# Antibody Fv mutations against an FkbM family methyltransferase

The target was an FkbM family methyltransferase from Bacteroidota, possibly a single domain of it: MKQVIKKDSNCIDVGAHKGEILSQIIRLAPEGTHFAFEPIPALFENLKNNFPQVTLYPYALCNSKGESYFQWVKNAPAYSGLKKRTYAVQMPEIDQIRVETERLDQVIPENTRIDFIKIDVEGAEFEVLKGAERILRDNSPIIIFECGLGASEFYMTDPNEVFTFFQNLNLNIYTLEGFIKKQLPLSKELFLNMYQQNSEYYFVVSP

The starting Fv, numbered sequentially along its heavy (H:) and light (L:) chains, with target residues left unprefixed: VH: QVQLVESGGGLVKPGGSLRLSCAASGFDFSSHFMTWIRQAPGQGLEWVSYITSKRGRGYYADSVKGRFTISRDNAKNSLFLQMNSLRVEDTAVYYCARNKNLGSLDVWGQGTTVTVSS VL: DIQMTQSPSSLSASVGDRVTITCRASQSIYQYVNWYQQKPGKAPKLLIYAASKLQSGVPSRFSGSGSGTDFTLTISSLQPEDFATYYCQQNHGDSKPTFGQGTRLEIK

Computed backbone of the complex, before any changes:
């Protein structure tokens, strides 16, 4: 299942939601130190109760520290995020809640090894990544993140900037299937085409 | 079983150079950040430098930046601190330490003494 | 840089006493404080990490608390082997690691 997580891997789950990924992380890496982020209060409290061994924060991660409003989609919480977006449910029930924003580089201790990062924040993934440049540079972790039309476009994400960001860090981008099948990393042209065609939206980053 | 042993300390004149070594055993050295800490006589602990895992990127205290270089040789399980342009205020016991949970220093060597004196 | 200020700088106590040492950070550092014990002529030893988590092999009479800027190391019933110097250390993500100046704990 997660071919890259070892028993002592240190993992970060950004957008932990109900803790499904976090549960797998703990099963695969029981000796690791793990961090999780979930700004929705009800979900955060459940995670706190269910995962006392994990360092949990209620922050919405991005490239800056501050306060913002979070769009809580009560009848489809998985679509909740910092910006309004097109929702798959009819008649969404949306509340605004005030959340603190933070950079991952500030919250994660400087001299802590990080081996794996999962990012699923409904379009803010590149903002999270830009706030994590130190961690990525110092650790070269395996990253799973979403990037594509339908979510990241609401954050004005430029796929060319995404590719260049990882290229400057000497990190490669793969499709999820391509990584599992040990295929070559994506070229810039192929990544941009996939973004434009909306043919893939989960990507894996690896050294 | 996990062990760190420093060596390479000694007496040196101001402006001189020394290279400290730290031999590591009993753990997967290449997968850990490593740290140098120093303690001047009768003084507290001072962070000097740390290096990230694998080939490693070094970070330095302002007091030593440009003069000291941290490095590692993972094949030999060894950590190094090259100290150039030494000053009297660099006189200290230098400790090698392993980084672990949340950047804590869970294993320390016994230290090697550096004396910078004319 | 984040300054760590320990209080008191020295302390005399008797075996069996409850001892509290405090550490204040110049800005919020979440729970990223480590505590070390150092005996004369010896290397430091990790006691507490992440403000409150006990390092393996450390007696349960040691505990830590705090978050943000104010942190406390507590020894619930002082033993003869606990006379030492104690250091806090911050490990915040935007700052280089720094230590407090130390607290020397002496036998009364």
């Amino acid at each position: 299942m997660k071919q890259v997580i070892k028993k002592d891997s240190n993992c970060i789950d950004v957008g932990a939601h109900k803790g499904e990924i976090l549960s797998q992380i703990i099963r695969l890496a029981p000796e690791g130190t793990h961090f999780a982020f979930e700004p929705i209060p009800a979900l955060f409290e459940n995670l706190k109760n269910n995962f006392p061994q994990v360092t949990l924060y209620p922050y919405a991660l991005c490239n800056s520290k501050g306060e913002s409003y979070f769009q809580w989609v009560k009848n489809a919480p998985a679509y909740s995020g910092l910006k309004k977006r097109t929702y798959a449910v009819q008649m969404p029930e949306i509340d605004q809640i005030r959340v603190e924003t933070e950079r991952l580089d500030q919250v994660i201790p400087e001299n802590t090894r990080i081996d794996f990062i999962k990012i699923d924040v409904e379009g803010a993934e590149f903002e999270v990544l830009k706030g994590a440049e130190r961690i990525l540079r110092d650790n070269s972790p395996i990253i799973i993140f979403e990037c594509g039309l339908g979510a990241s476009e609401f954050y004005m994400t430029d796929p060319n900037e995404v590719f260049t960001f990882f290229q400057n860090l000497n990190l490669n981008i793969y499709t999820l299937e391509g990584f599992i099948k040990k295929q070559l990393p994506l070229s810039k042209e192929l990544f941009l085409n996939m973004y434009q065609q909306n043919s893939e939206y989960y990507f894996v980053v690896s050294p | 079983q996990v062990q760190l042993v420093e060596s390479g300390g000694g007496l040196v004149k101001p402006g001189g150079s020394l290279r400290l070594s730290c031999a590591a055993s009993g753990f997967d050295f290449s997968s850990h950040f490593m740290t140098w800490i120093r303690q001047a006589p009768g003084q507290g602990l001072e962070w000097v430098s740390y290096i990230t895992s694998k080939r490693g990127r070094g970070y330095y205290a302002d007091s030593v930046k440009g003069r000291f270089t941290i490095s590692r040789d993972n094949a030999k399980n060894s950590l190094f601190l090259q100290m150039n342009s030494l000053r009297v205020e660099d006189t200290a016991v230098y400790y090698c330490a392993r980084n672990k949970n949340l950047g804590s220093l869970d294993v320390w060597g016994q230290g090697t003494t550096v004396t910078v004196s004319s | 840089d984040i300054q760590m200020t320990q209080s008191p700088s020295s302390l005399s106590a008797s075996v069996g006493d409850r001892v509290t040492i405090t550490c204040r950070a110049s800005q919020s550092i979440y729970q990223y404080v480590n505590w070390y014990q150092q005996k004369p002529g010896k290397a430091p030893k990790l006691l507490i990490y992440a403000a409150s988590k006990l390092q393996s092999g450390v007696p349960s009479r040691f505990s830590g608390s705090g978050s943000g800027t104010d942190f406390t190391l507590t020894i619930s019933s002082l033993q003869p082997e606990d006379f030492a110097t104690y250091y806090c250390q911050q490990n915040h993500g935007d700052s280089k690691p720094t230590f407090g100046q130390g607290t020397r704990l002496e036998i009364k």

Nothing was measured at the bench; all structures and effects on binding are model predictions.

Trial 1. The mutation was G to D at position H:103, in CDR-H3, where the glycine backbone hydrogen-bonded to T112 in a target loop. The variant was predicted to bind far more weakly than the incumbent, the starting design, and could not be placed reliably on the target. With its backbone so close to the loop, this position probably had little room for a side chain, especially a charged one.

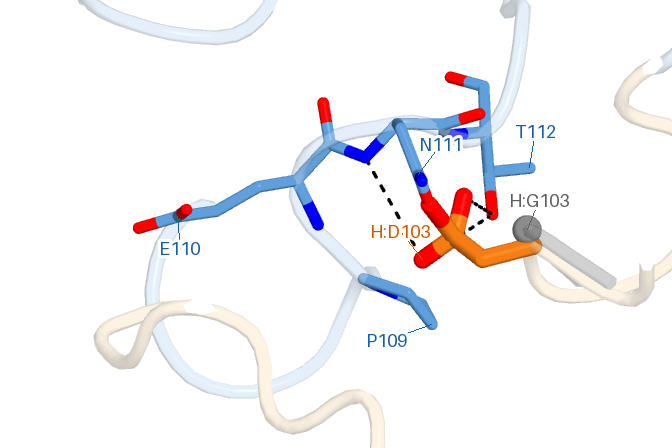
G to D at H:103 near P109, E110, N111 and T112, with the old side chain in gray, the new one in orange and target residues in blue. Here and below, any dashes link polar atoms that lie close in one sampled model; the text follows the consensus of the predictions, so the two can differ.

Trial 2. In CDR-L3, G to Y at position L:93 replaced a glycine that made a backbone hydrogen bond to the helical residue R134. The predicted effect was strongly negative, and no trustworthy binding mode emerged. The ring may have been too bulky, or the loop may have needed a conformation that glycine adopts most easily.

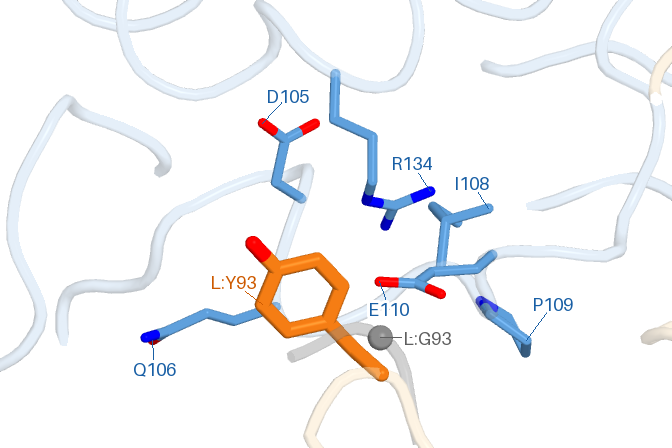
G to Y at L:93, with D105, Q106, E110 and R134 among the target residues shown.

Trial 3. The CDR-H1 mutation F to L at position H:33 removed a ring that lay against N111, T112 and R113. Predicted binding was essentially unchanged, and the incumbent stayed. Leucine still packed on N111 and R113 but lost T112, while H:K54 gained a salt bridge to D115 and contact with N139. A smaller hydrophobic group seemed adequate, although those gains may have masked a cost.

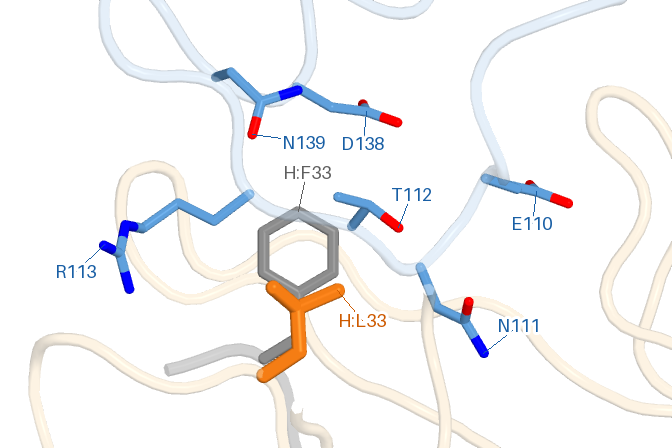
F to L at H:33, beside N111, T112, R113 and N139.

Trial 4. Q to N at position L:31 shortened a CDR-L1 side chain that hydrogen-bonded to Y57, on a target strand. This was expected to give a weaker binder, and its placement was uncertain. Asparagine keeps the amide but has one less methylene, so it may have fallen short of Y57.

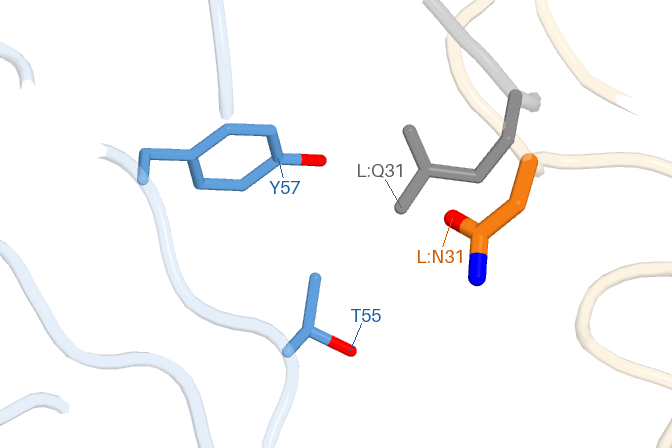
Q to N at L:31, shown with T55 and Y57.

Trial 5. The same glutamine, still bonded to Y57 in the incumbent, underwent Q to Y at position L:31. The variant underperformed badly in silico, with no dependable model of the complex. Tyrosine can hydrogen-bond, but its rigid ring would hold the polar group farther out. Together with the asparagine result, this suggested that reach and shape mattered.

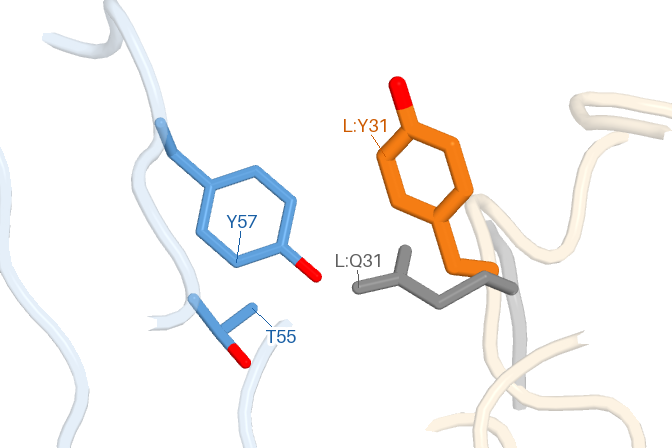
Q to Y at L:31, next to T55 and Y57.

Trial 6. G to P at position H:103 again altered the glycine whose backbone bonded to T112. It was predicted to destabilize the complex, though less severely than aspartate, and left the binding mode unresolved. Proline adds bulk, restricts the backbone and lacks an amide hydrogen. Both substitutions were consistent with a need for glycine's small size and flexibility.

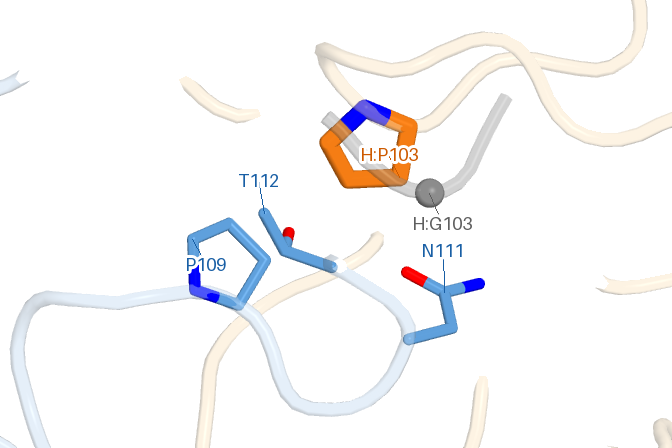
G to P at H:103, alongside P109, N111 and T112.

Trial 7. F to Y at position H:33 added a hydroxyl to the ring resting on N111, T112 and R113. The variant was predicted to bind more tightly and became the incumbent. Tyrosine kept that packing and hydrogen-bonded to N139, while new bonds appeared from H:N99 to N111 and from L:N91 to the E110 backbone. The likely benefit was a polar link to a neighboring helix at no cost in packing.

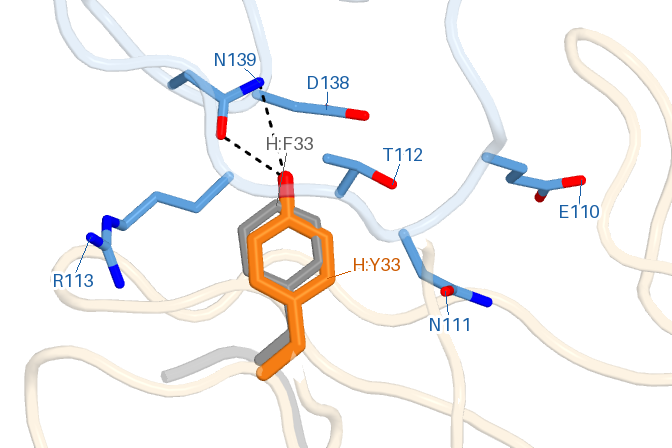
F to Y at H:33, among N111, T112, R113, D138 and N139.

Trial 8. With H:Y33 in place, the next mutation was N to D at position L:91. This CDR-L3 asparagine hydrogen-bonded to N111 and the backbone of E110. The predicted effect was large and negative, and the Fv found no convincing position on the target. Aspartate has nearly the same shape, so the probable causes were the loss of the side-chain donor and a negative charge near E110.

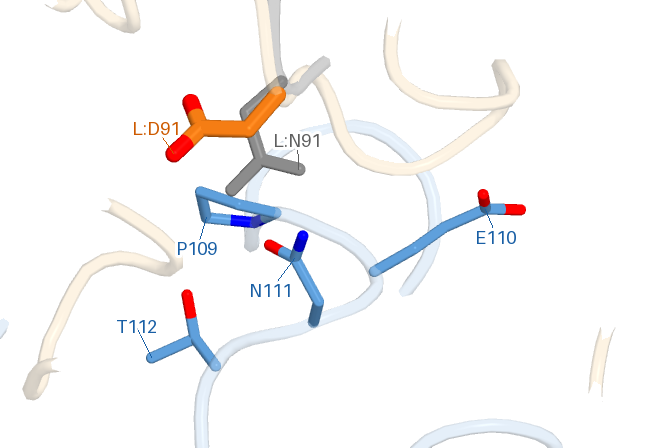
N to D at L:91, facing the target loop from P109 to T112.

Trial 9. G to Y at position L:93 was repeated on the new incumbent, where the glycine only grazed D105, Q106, I108, P109, E110 and R134. Again the variant was expected to be a much weaker binder, and its contacts could not be assigned with confidence. Since the glycine no longer bonded to R134, crowding or backbone strain explained both results better than loss of that bond.

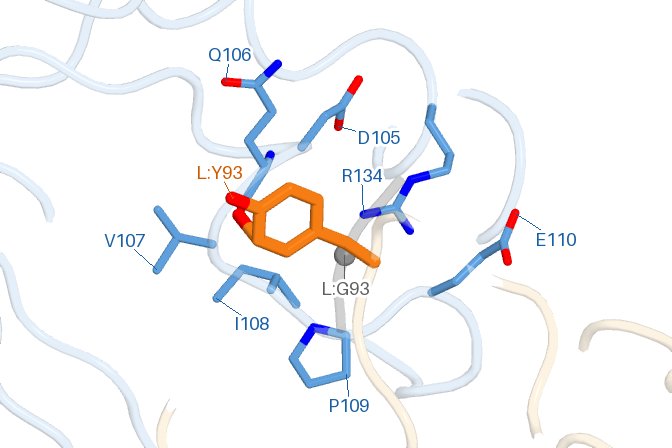
G to Y at L:93, shown with the stretch from D105 to E110 and with R134.

Trial 10. Y to E at position L:32 replaced a CDR-L1 tyrosine that packed on P109 and hydrogen-bonded to Y57 and the V107 backbone. The mutation was predicted to destabilize the complex severely, and no reliable structure resulted. Glutamate offers neither a flat face for the proline nor a donor for a backbone carbonyl, and its charge probably suited this largely nonpolar patch poorly.

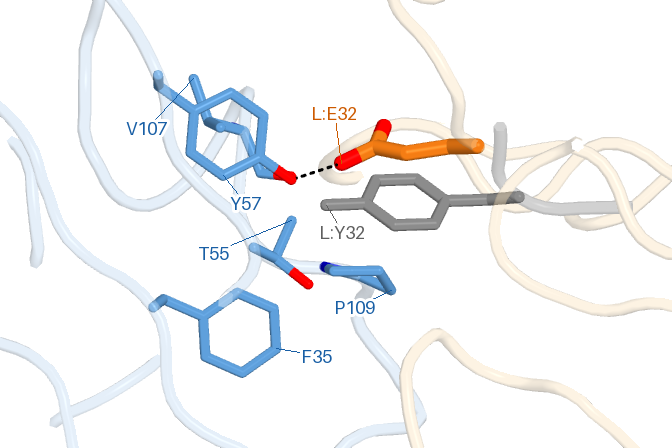
Y to E at L:32, with F35, T55, Y57, V107 and P109.

Trial 11. Q to E at position L:31 turned the amide that bonded to Y57 into a carboxylate. The variant performed about as well as the incumbent in silico and was not carried forward. Glutamate kept the Y57 bond, although the bonds from H:N99 to N111 and from L:N91 to the E110 backbone disappeared. Set beside asparagine and tyrosine, it suggested that an acceptor at glutamine's length mattered more than charge.

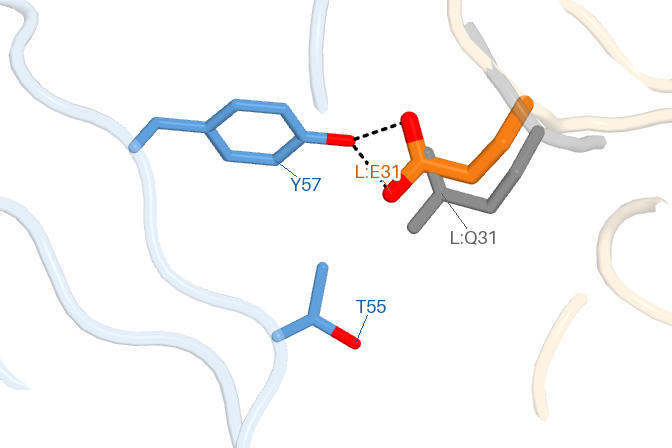
Q to E at L:31, near T55 and Y57.

Trial 12. Y to Q at position H:33 exchanged the tyrosine that covered N111, T112 and R113 and bonded to N139. Much weaker binding was predicted, without a credible arrangement of the complex. Given that phenylalanine and leucine had both served here, hydrophobic packing was probably the basic requirement, and a flexible polar side chain could not supply it.

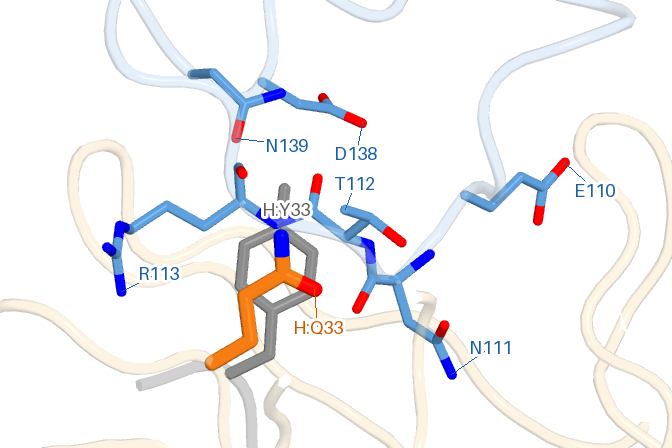
Y to Q at H:33, shown with N111, T112, R113 and N139.

Trial 13. In CDR-L1, Y to L at position L:30 replaced a tyrosine that packed on Y57, Y59 and V107 and hydrogen-bonded to E102. The variant outperformed the incumbent in silico and took its place. Leucine kept Y57 and V107 but gave up Y59 and E102, and the bond from H:N99 to N111 was lost. Meanwhile, the backbones of L:N91 and L:D94 gained hydrogen bonds to E110, though L:D94 also came near its like charge. The local contacts did not explain the gain; perhaps the smaller residue let CDR-L3 settle closer.

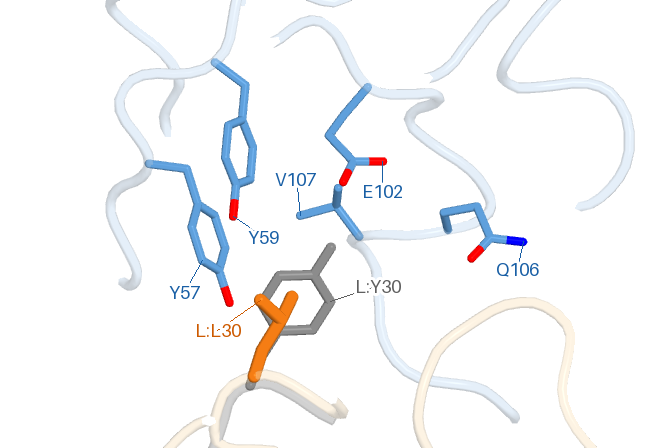
Y to L at L:30, with Y57, Y59, E102, Q106 and V107.

Trial 14. N to D at position L:91 was retried with L:L30 present. The asparagine now bonded to N111 and, through both side chain and main chain, to the E110 backbone. The variant underperformed by a wide margin in silico. Aspartate merely brushed P109, E110 and N111, and L:D94 lost its bond to E110. New contacts of H:N101 with T33 and of L:Y32 with V107 evidently did not compensate, which supported the need for a neutral donor here.

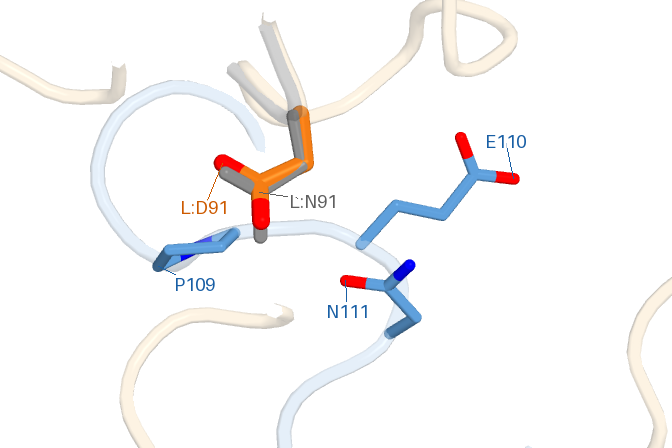
N to D at L:91, beside P109, E110 and N111.

Trial 15. L to Y at position H:102 enlarged a CDR-H3 residue that packed on P109 and the strand residues T33 and F35. The mutation was predicted to stabilize the complex and was kept. Tyrosine retained those contacts and reached T55, both packing on it and hydrogen-bonding to it, while L:Y32 gained packing on V107. As at H:33, the ring probably covered the nonpolar surface while its hydroxyl found a polar partner at the edge.

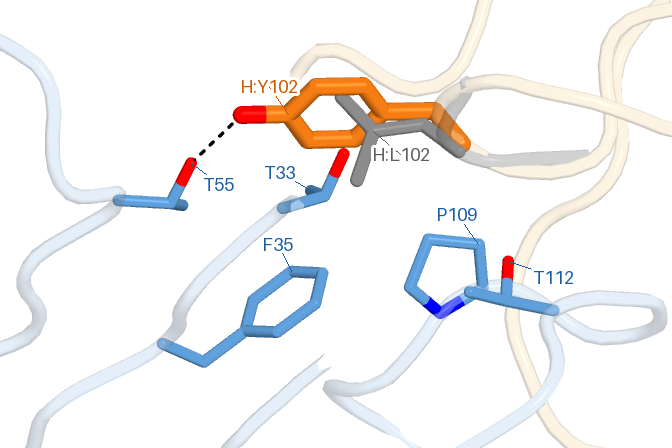
L to Y at H:102, among T33, F35, T55, P109 and T112.

The best design combined H:Y33, L:L30 and H:Y102. It had a confidently modelled interface and was predicted to bind far more tightly than the starting Fv: VH: QVQLVESGGGLVKPGGSLRLSCAASGFDFSSHYMTWIRQAPGQGLEWVSYITSKRGRGYYADSVKGRFTISRDNAKNSLFLQMNSLRVEDTAVYYCARNKNYGSLDVWGQGTTVTVSS VL: DIQMTQSPSSLSASVGDRVTITCRASQSILQYVNWYQQKPGKAPKLLIYAASKLQSGVPSRFSGSGSGTDFTLTISSLQPEDFATYYCQQNHGDSKPTFGQGTRLEIK

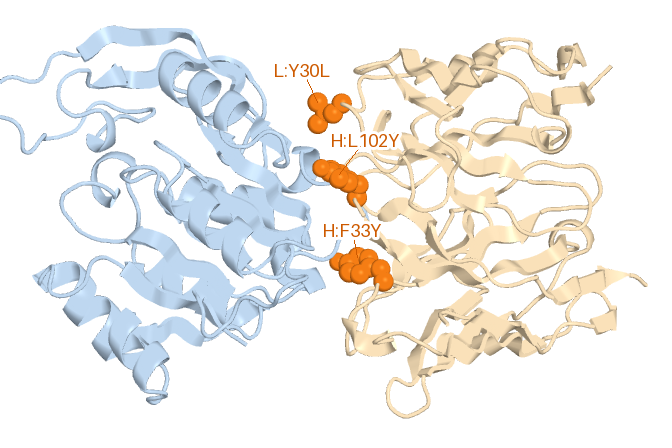
The final complex, with the target in pale blue, the binder in pale orange and the side chains that differ from the start as orange spheres.

Against this target, the predictions favored a close fit around the loop from P109 to R113, with support from the adjacent strands and helices. They favored tyrosine where a ring could both pack and hydrogen-bond: H:33 on N111 to R113 and reaching N139, H:102 on T33, F35 and P109 and reaching T55, and L:32 among Y57, V107 and P109. At L:30, the smaller leucine was preferred against Y57 and V107. The polar positions needed a neutral amide at L:91, for E110 and N111, and an acceptor of glutamine's length at L:31, for Y57.

The modelled interface also included H:S31 at R113, H:Y50 at E110 and N111, H:T52, H:R57 and H:Y59 around R137 and D138, and salt bridges from L:D94 to R103 and R134. None of these binder positions was mutated, so their preferences remained untested.

The predictions argued against replacing the glycines at H:103 and L:93, placing a carboxylate at L:91 or L:32, shortening L:31 or giving it a ring, and trading hydrophobic packing at H:33 for polarity alone.